The target, a STAS domain-containing protein from Sphingomonadales: MADRLLVAPSTLTVRTVFTFANQILADIADSPSLELDLTECEELDLAALQVISAARSHAFDVGKTLTLSQPAQGALRSVLDRAGFTSDLSPADVDFWFHGEYPQ

The starting design, an 80-residue minibinder: MSEEEEIEFILEGNKEFIKYFKKNYPDNPLAKSAIKEAKEIVIKRYKKQVKLAGYDKSSEKYKGRKALLAMAKEIEEELQ

A model of the two together, with the target as the first chain:
Amino acid sequence: MADRLLVAPSTLTVRTVFTFANQILADIADSPSLELDLTECEELDLAALQVISAARSHAFDVGKTLTLSQPAQGALRSVLDRAGFTSDLSPADVDFWFHGEYPQ
Amino acid sequence: MSEEEEIEFILEGNKEFIKYFKKNYPDNPLAKSAIKEAKEIVIKRYKKQVKLAGYDKSSEKYKGRKALLAMAKEIEEELQ
């Protein structure tokens, strides 16, 4: 279980994602591990994916763990596919976004 | 949704994201990292699509891809 849980709002778009990004930064700074719960997020755009991806890289750079509460599905899966995140998945990417199982 | 619409979604979304975050949060370390990754994803994704599309200049898809090529080139130049 992660030491900190952050629940995303129902909408993560370019206008709203910066508040979420700042929350991620603060939680990563304060905790050895952070879990992002996107299950209530019904609307995501490319900005949300870019912020989450950057957060993943940032956590790695500072020696901390960032995870998703559930494998990507619904709106998150749909945007990941459209944005090309799923076209060249490494094993580590499959672990992060899909908890090890990318549905073909 | 058409292939051109998906490619446009990627390019326009990343362009708007980069412009918005550069303007509003230039010193935020997460924003800086996100901008760098966005530029790299656009360039990589775009180059792959151009390679897959081939060279059929007579197709309607070529006109749409030409516009997307121009957008990707702008973003590539901004990686400097």
């Amino acid at each position: 279980m992660a030491d900190r849980l952050l629940v995303a709002p129902s909408t993560l778009t370019v206008r709203t994602v910066f508040t979420f990004a700042n929350q991620i930064l603060a939680d990563i700074a304060d905790s050895p591990s952070l879990e992002l719960d996107l299950t209530e997020c019904e609307e995501l755009d490319l900005a949300a994916l870019q912020v989450i991806s950057a957060a993943r890289s940032h956590a790695f750079d500072v020696g901390k763990t960032l995870t998703l509460s559930q494998p990507a599905q619904g709106a998150l899966r749909s945007v990941l596919d459209r944005a090309g995140f799923t076209s060249d998945l490494s094993p580590a990417d499959v672990d992060f976004w899909f908890h090890g199982e990318y549905p073909q | 949704m058409s292939e051109e619409e998906e490619i446009e979604f990627i390019l326009e979304g990343n362009k708007e994201f980069i412009k918005y975050f550069k303007k509003n949060y230039p010193d935020n370390p997460l924003a800086k990292s996100a901008i760098k990754e966005a530029k790299e994803i656009v360039i990589k994704r775009y180059k792959k699509q151009v390679k897959l599309a081939g060279y059929d200049k007579s197709s309607e898809k070529y006109k749409g891809r030409k516009a997307l090529l121009a957008m990707a080139k702008e973003i590539e130049e901004e990686l400097q």

The site was a mostly helical, largely hydrophobic surface. The binder's first helix ran from target A83 and L46 toward V14 and F18, and the following loop passed target F18 and N22. The second helix came back across target L25, A54, Q50 and F85.

Every structure and binding outcome here was computed, not measured. Each variant was made by mutating the incumbent, the best binder design up to that point.

## Variant 1: F9N, Y25M, E37H

The F9N, Y25M, E37H variant was predicted to perform worse than the starting design. F9 had packed against target L46, V79, R82 and A83, Y25 had touched target F18, and E37 had hydrogen-bonded to target S53 and S57. The variant could not be placed reliably, and any of these substitutions might have been responsible.

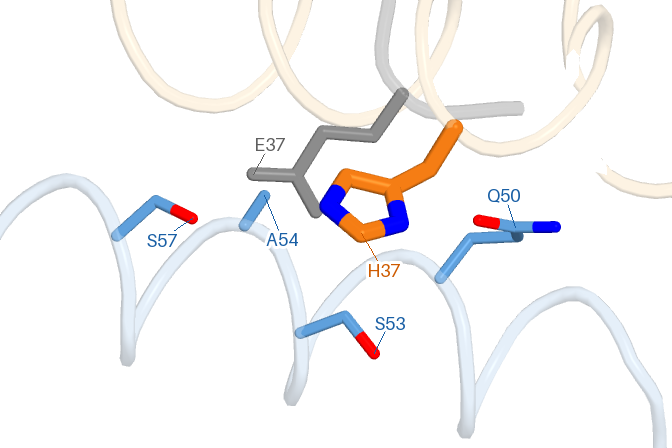
E37H, with the old side chain in gray, the new one in orange, and target Q50, S53, A54 and S57 in blue. Here and below, any dashes link polar atoms that lie close in one sampled model; the discussion ignores those that don't recur across predictions.

## Variant 2: F17R, E37R

For F17R with E37R, the computed result was weaker binding. No dependable pose emerged. F17 had rested on target A47 and Q50, where a charged arginine may have been hard to accommodate, though replacing E37 could also have mattered.

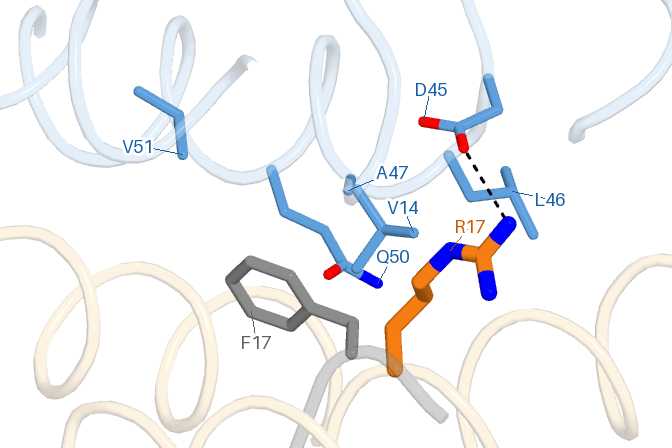
F17R beside target V14, A47, Q50 and V51.

## Variant 3: L30E, A34P

In predicted binding, L30E with A34P was a step backward. L30 had sat among target A21, L25, A54 and A55, a nonpolar patch ill suited to glutamate, and proline could have distorted the binder's second helix. The new pose was too uncertain to confirm either explanation.

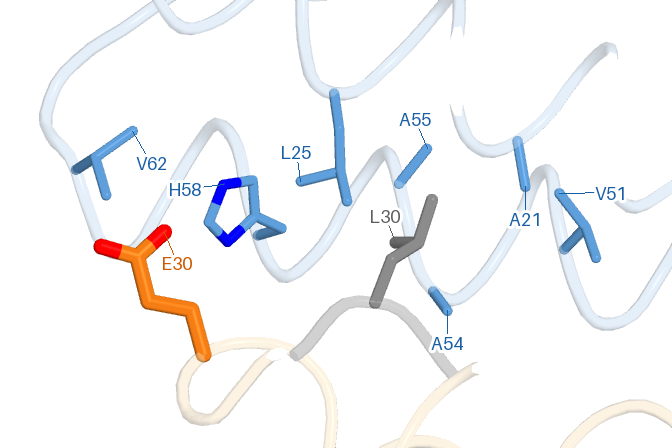
L30E laid onto the earlier design's pose, near target A21, L25, A54 and A55.

## Variant 4: I10W, Y25W

Set against the incumbent, the I10W, Y25W variant was modelled to bind about the same. W10 kept target A83, hydrogen-bonded to its backbone and reached target L46 and F85, while W25 stayed on target F18. Binder R45 also bonded to the target's A83 backbone, but binder F9 lost target V79. The extra bulk brought no clear benefit and was not kept.

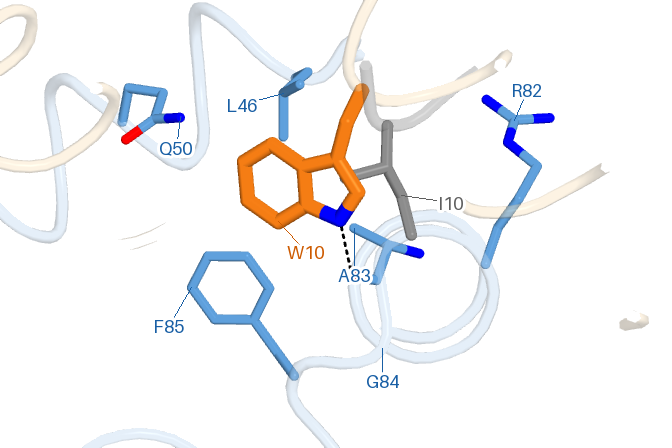
I10W among target L46, A83 and F85.

## Variant 5: L30K

The L30K variant was expected to lose affinity. This mutation alone left the binder without a well-defined position. Leucine had fitted the patch around target L25 and A54, and the results with both lysine and glutamate suggested that charge of either sign was unwelcome there.

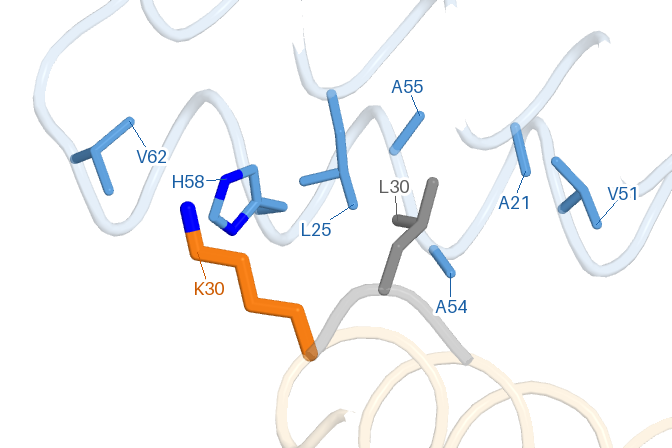
L30K laid onto the earlier design's pose, near target A21, L25, A54 and A55.

## Variant 6: F9L, S33D

The F9L, S33D variant performed worse than the incumbent in the predictions. Its placement was unresolved. Leucine may have covered target L46 and A83 less well than F9's ring, while aspartate put a charge where S33 had grazed target A54.

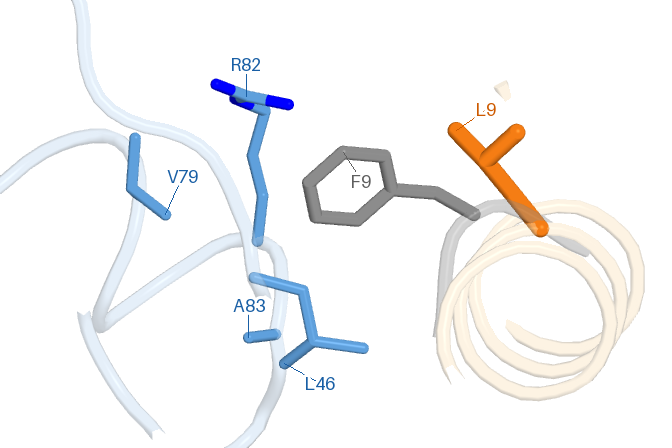
F9L with target L46, V79, R82 and A83.

## Variant 7: F9I, N28Y, E37Y

The calculation for F9I, N28Y and E37Y gave weaker binding. Besides removing F9's ring, the mutations put bulky tyrosines where N28 had hydrogen-bonded to target N22, and E37 to target S53 and S57. No trustworthy complex resulted, and the effects could not be separated.

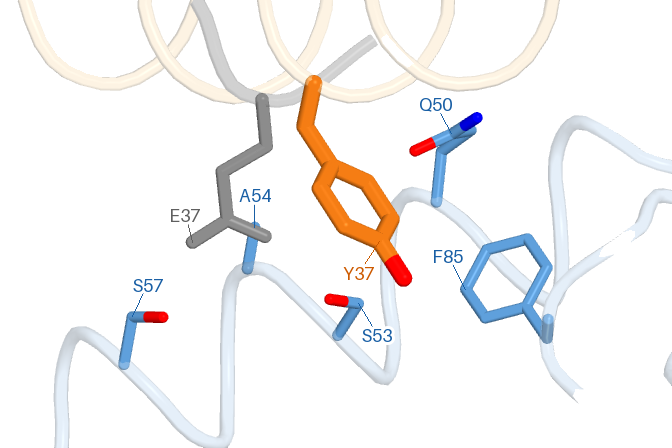
E37Y laid onto the earlier design's pose, near target Q50, S53, S57 and F85.

## Variant 8: G13L

G13L was a setback for modelled binding. G13 had only brushed target L46, and the leucine variant had no clear docking position. Glycine's lack of a side chain may have let the first helix approach closely.

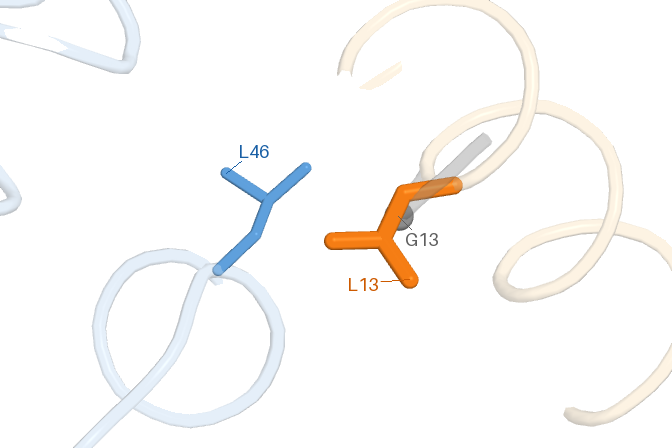
G13L next to target L46.

## Variant 9: F17G

Compared with the incumbent, F17G was predicted to bind tighter. Glycine gave up the ring's packing on target A47 and Q50 and merely skimmed target V14. However, binder F21, L30 and A31 gained contacts with target A47, H58 and F18, respectively, suggesting that the binder had settled differently. This variant became the incumbent.

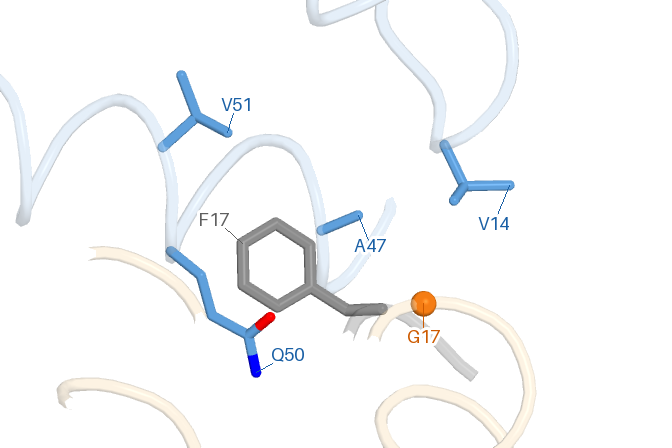
F17G with target V14, A47, Q50 and V51.

## Variant 10: N14Y

N14Y was expected to keep roughly the incumbent's affinity. It traded a hydrogen bond to target Q50 for packing on target L46 and Q50 and a bond to the A83 backbone. Elsewhere, binder I10 gained target R82 while binder F9 lost target L46 and V79, among other shifts. Gains and losses apparently cancelled, and the incumbent stayed.

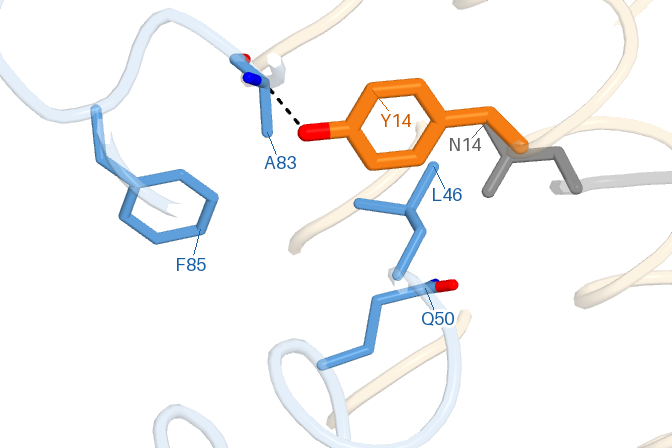
N14Y beside target L46, Q50, A83 and F85.

## Variant 11: A31F

Against the target, A31F was predicted to fare worse than the incumbent. Alanine had touched target F18, and phenylalanine added target A21 and V51. But binder F21 lost target V14 and A47, and binder N28 lost target F18, so the ring may have crowded its neighbours.

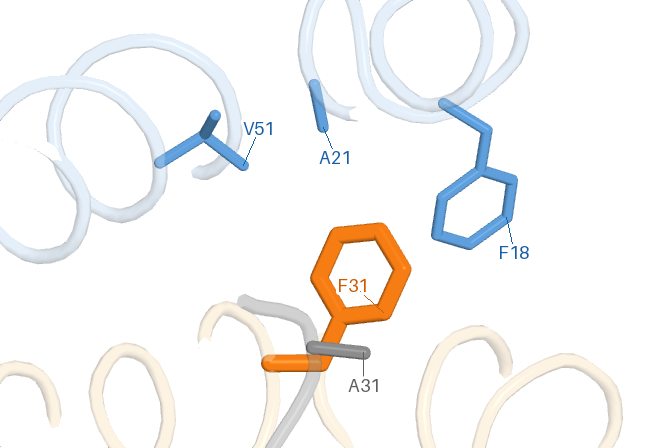
A31F against target F18, A21 and V51.

## Variant 12: N14A, G17Y, L52E

For N14A, G17Y and L52E together, computed binding was far tighter. Y17 packed against target F18, A47, Q50 and V51, where glycine had offered almost nothing. A14 gave up the hydrogen bond to target Q50, and position 52 had no lasting target contact before or after. Binder Y20, L30 and A38 gained target F18, I24 and Q50, respectively.

Tyrosine was a plausible contributor, but it was never tested alone, and removing phenylalanine here had helped earlier, so a ring by itself was no explanation. All three mutations were carried forward.

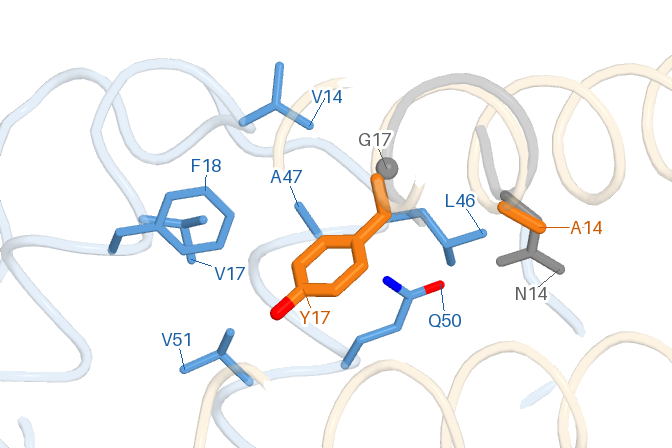
G17Y and N14A with target F18, L46, A47, Q50 and V51.

## Variant 13: F9Q, I10W

In predicted binding, F9Q with I10W was a large step backward. Q9 held none of F9's contacts with target L46, V79, R82 and A83, although W10 added target L46 to its position's contact with A83. Since I10W had appeared in a neutral variant, losing F9's hydrophobic ring was the likelier cause.

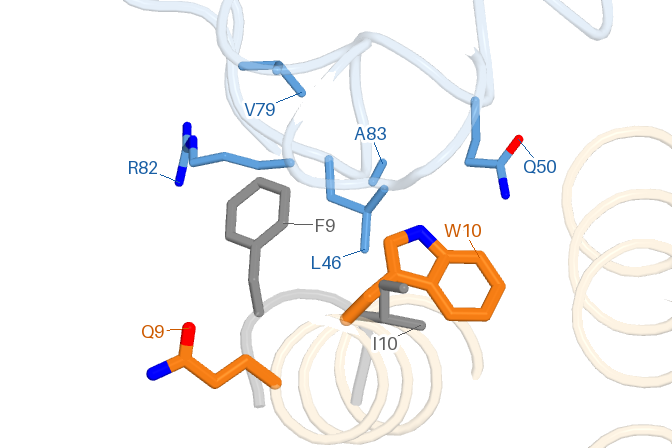
I10W and F9Q near target L46, V79, R82 and A83.

## Variant 14: P26F, N28F

Next to the incumbent, the P26F, N28F variant was modelled to bind far more weakly. P26 had leaned on target F18, and N28 had hydrogen-bonded to target N22 and the A21 backbone. No credible pose remained. Phenylalanine's side chain cannot make those bonds, and losing proline may also have loosened the loop.

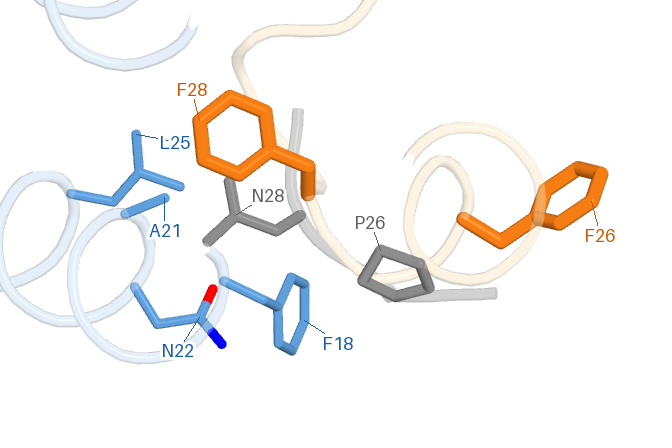
N28F and P26F with target F18, A21, N22 and L25.

## Variant 15: A14N, N28H, K44T

The A14N, N28H, K44T variant was expected to lose affinity. H28 kept the hydrogen bond to target N22 but not to the A21 backbone, T44 lost lysine's bond to the target's G84 backbone, and N14 only grazed target L46. The missing backbone bonds offered one possible explanation, as did binder Y17 and Y20 slipping off target F18.

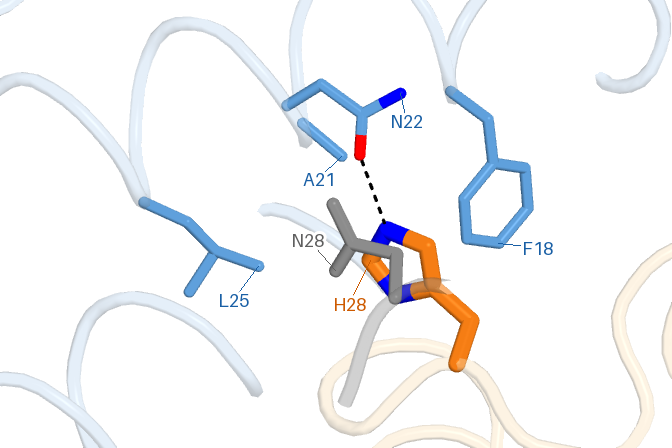
N28H beside target F18, A21, N22 and L25.

## Variant 16: N28Q

N28Q performed worse than the incumbent in the predictions. Glutamine, one methylene longer than asparagine, kept the packing on target A21 and the hydrogen bonds to its backbone and to target N22. The contacts did not explain the decline.

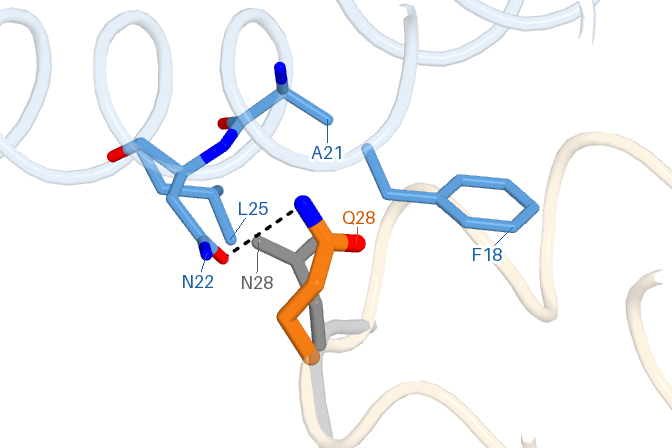
N28Q with target F18, A21, N22 and L25.

## Variant 17: N28Q, M71L

The calculation for N28Q with M71L gave tighter binding. Q28 kept its position's hydrogen bonds and shifted its packing from target A21 to N22. Binder F9 gained target D45, and the binder's A34 backbone bonded to target Q50, while binder L30 lost target L25.

Position 71, in the third helix, had no persistent target contact with either residue. Yet M71L was the only difference from the previous variant, so it probably helped indirectly, perhaps through the binder's internal packing. Both mutations entered the incumbent.

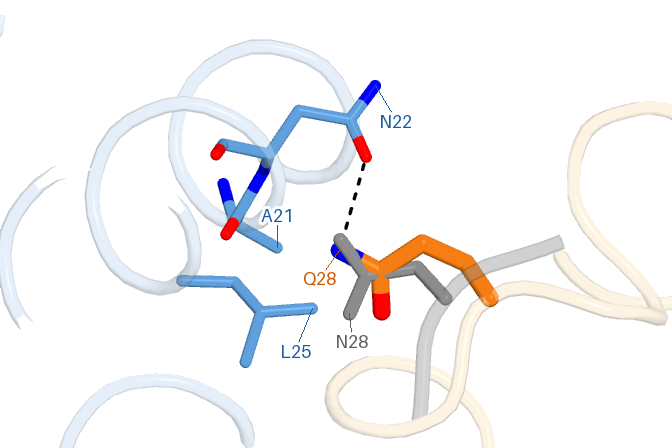
N28Q near target A21, N22 and L25.

## Variant 18: Q28L

Q28L was a major setback for predicted binding. The variant could not be placed with any certainty. Leucine is close to glutamine in size but lacks its amide, which suggested that the hydrogen bonds to target A21 and N22 mattered.

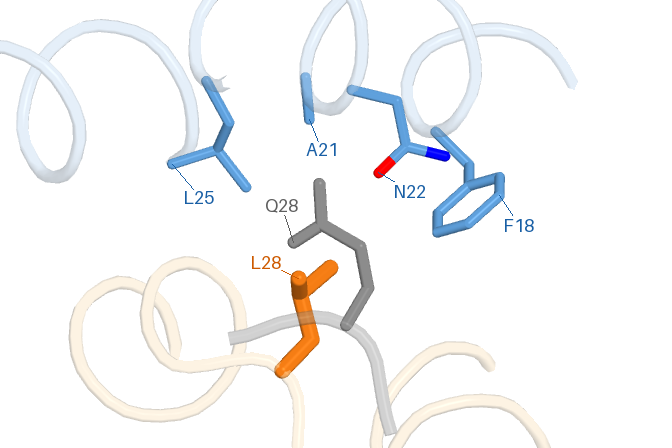
Q28L beside target F18, A21, N22 and L25.

## Variant 19: Y17E, A34P

Relative to the incumbent, the Y17E, A34P variant was computed to bind far more weakly. No convincing pose appeared. Glutamate replaced a ring that had covered target F18, A47, Q50 and V51, and proline may have bent the helix where A34 had met target Q50 and V51. Either could have caused the loss.

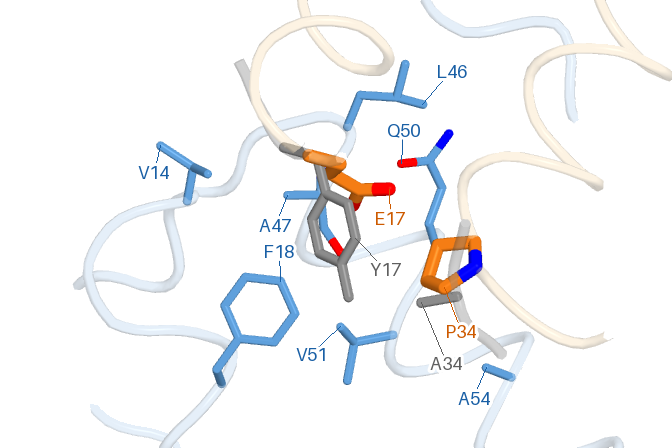
Y17E and A34P with target F18, A47, Q50, V51 and A54.

## The resulting design

Variant 17 was the best overall, predicted to bind far better than the starting design and with a confidently modelled interface. It carried N14A, F17Y (by way of glycine), N28Q, L52E and M71L.

Its sequence: MSEEEEIEFILEGAKEYIKYFKKNYPDQPLAKSAIKEAKEIVIKRYKKQVKEAGYDKSSEKYKGRKALLALAKEIEEELQ

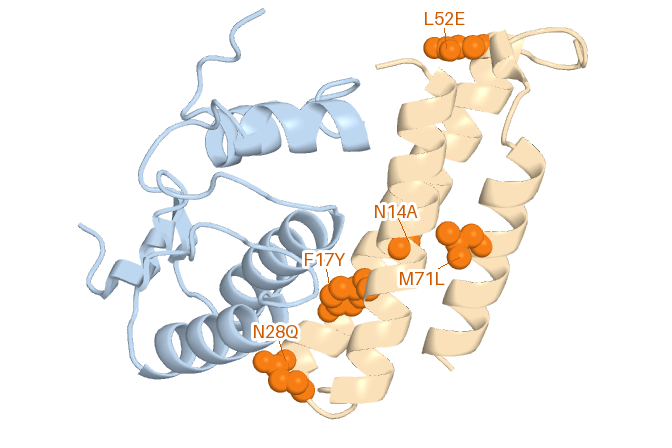
The whole final complex, with the target in pale blue, the binder in pale orange and the side chains that differ from the start as orange spheres.

## What this target wanted

The predictions favored hydrophobic packing along the site: binder F9 on target L46, V79, R82 and A83, and binder L30 on target A21, I24, A54 and A55. Between them, the best design placed Y17 over target A47, Q50 and V51, though that choice was never isolated. Binder Y17, Y20, F21 and Y25 surrounded target F18 with aromatic rings.

At binder position 28, they favored an amide able to hydrogen-bond to target N22 and the A21 backbone, with glutamine coming out ahead only alongside M71L. Binder K44 supplied another polar link, to the target's G84 backbone. Small residues suited binder positions 13 and 31.

The predictions argued against charge at binder position 30, a hydrophobic side chain at 28, and bulk at 13 or 31. Less directly, since the evidence came from combined mutations, they also argued against replacing F9, putting a charge at 17, or placing proline at 34.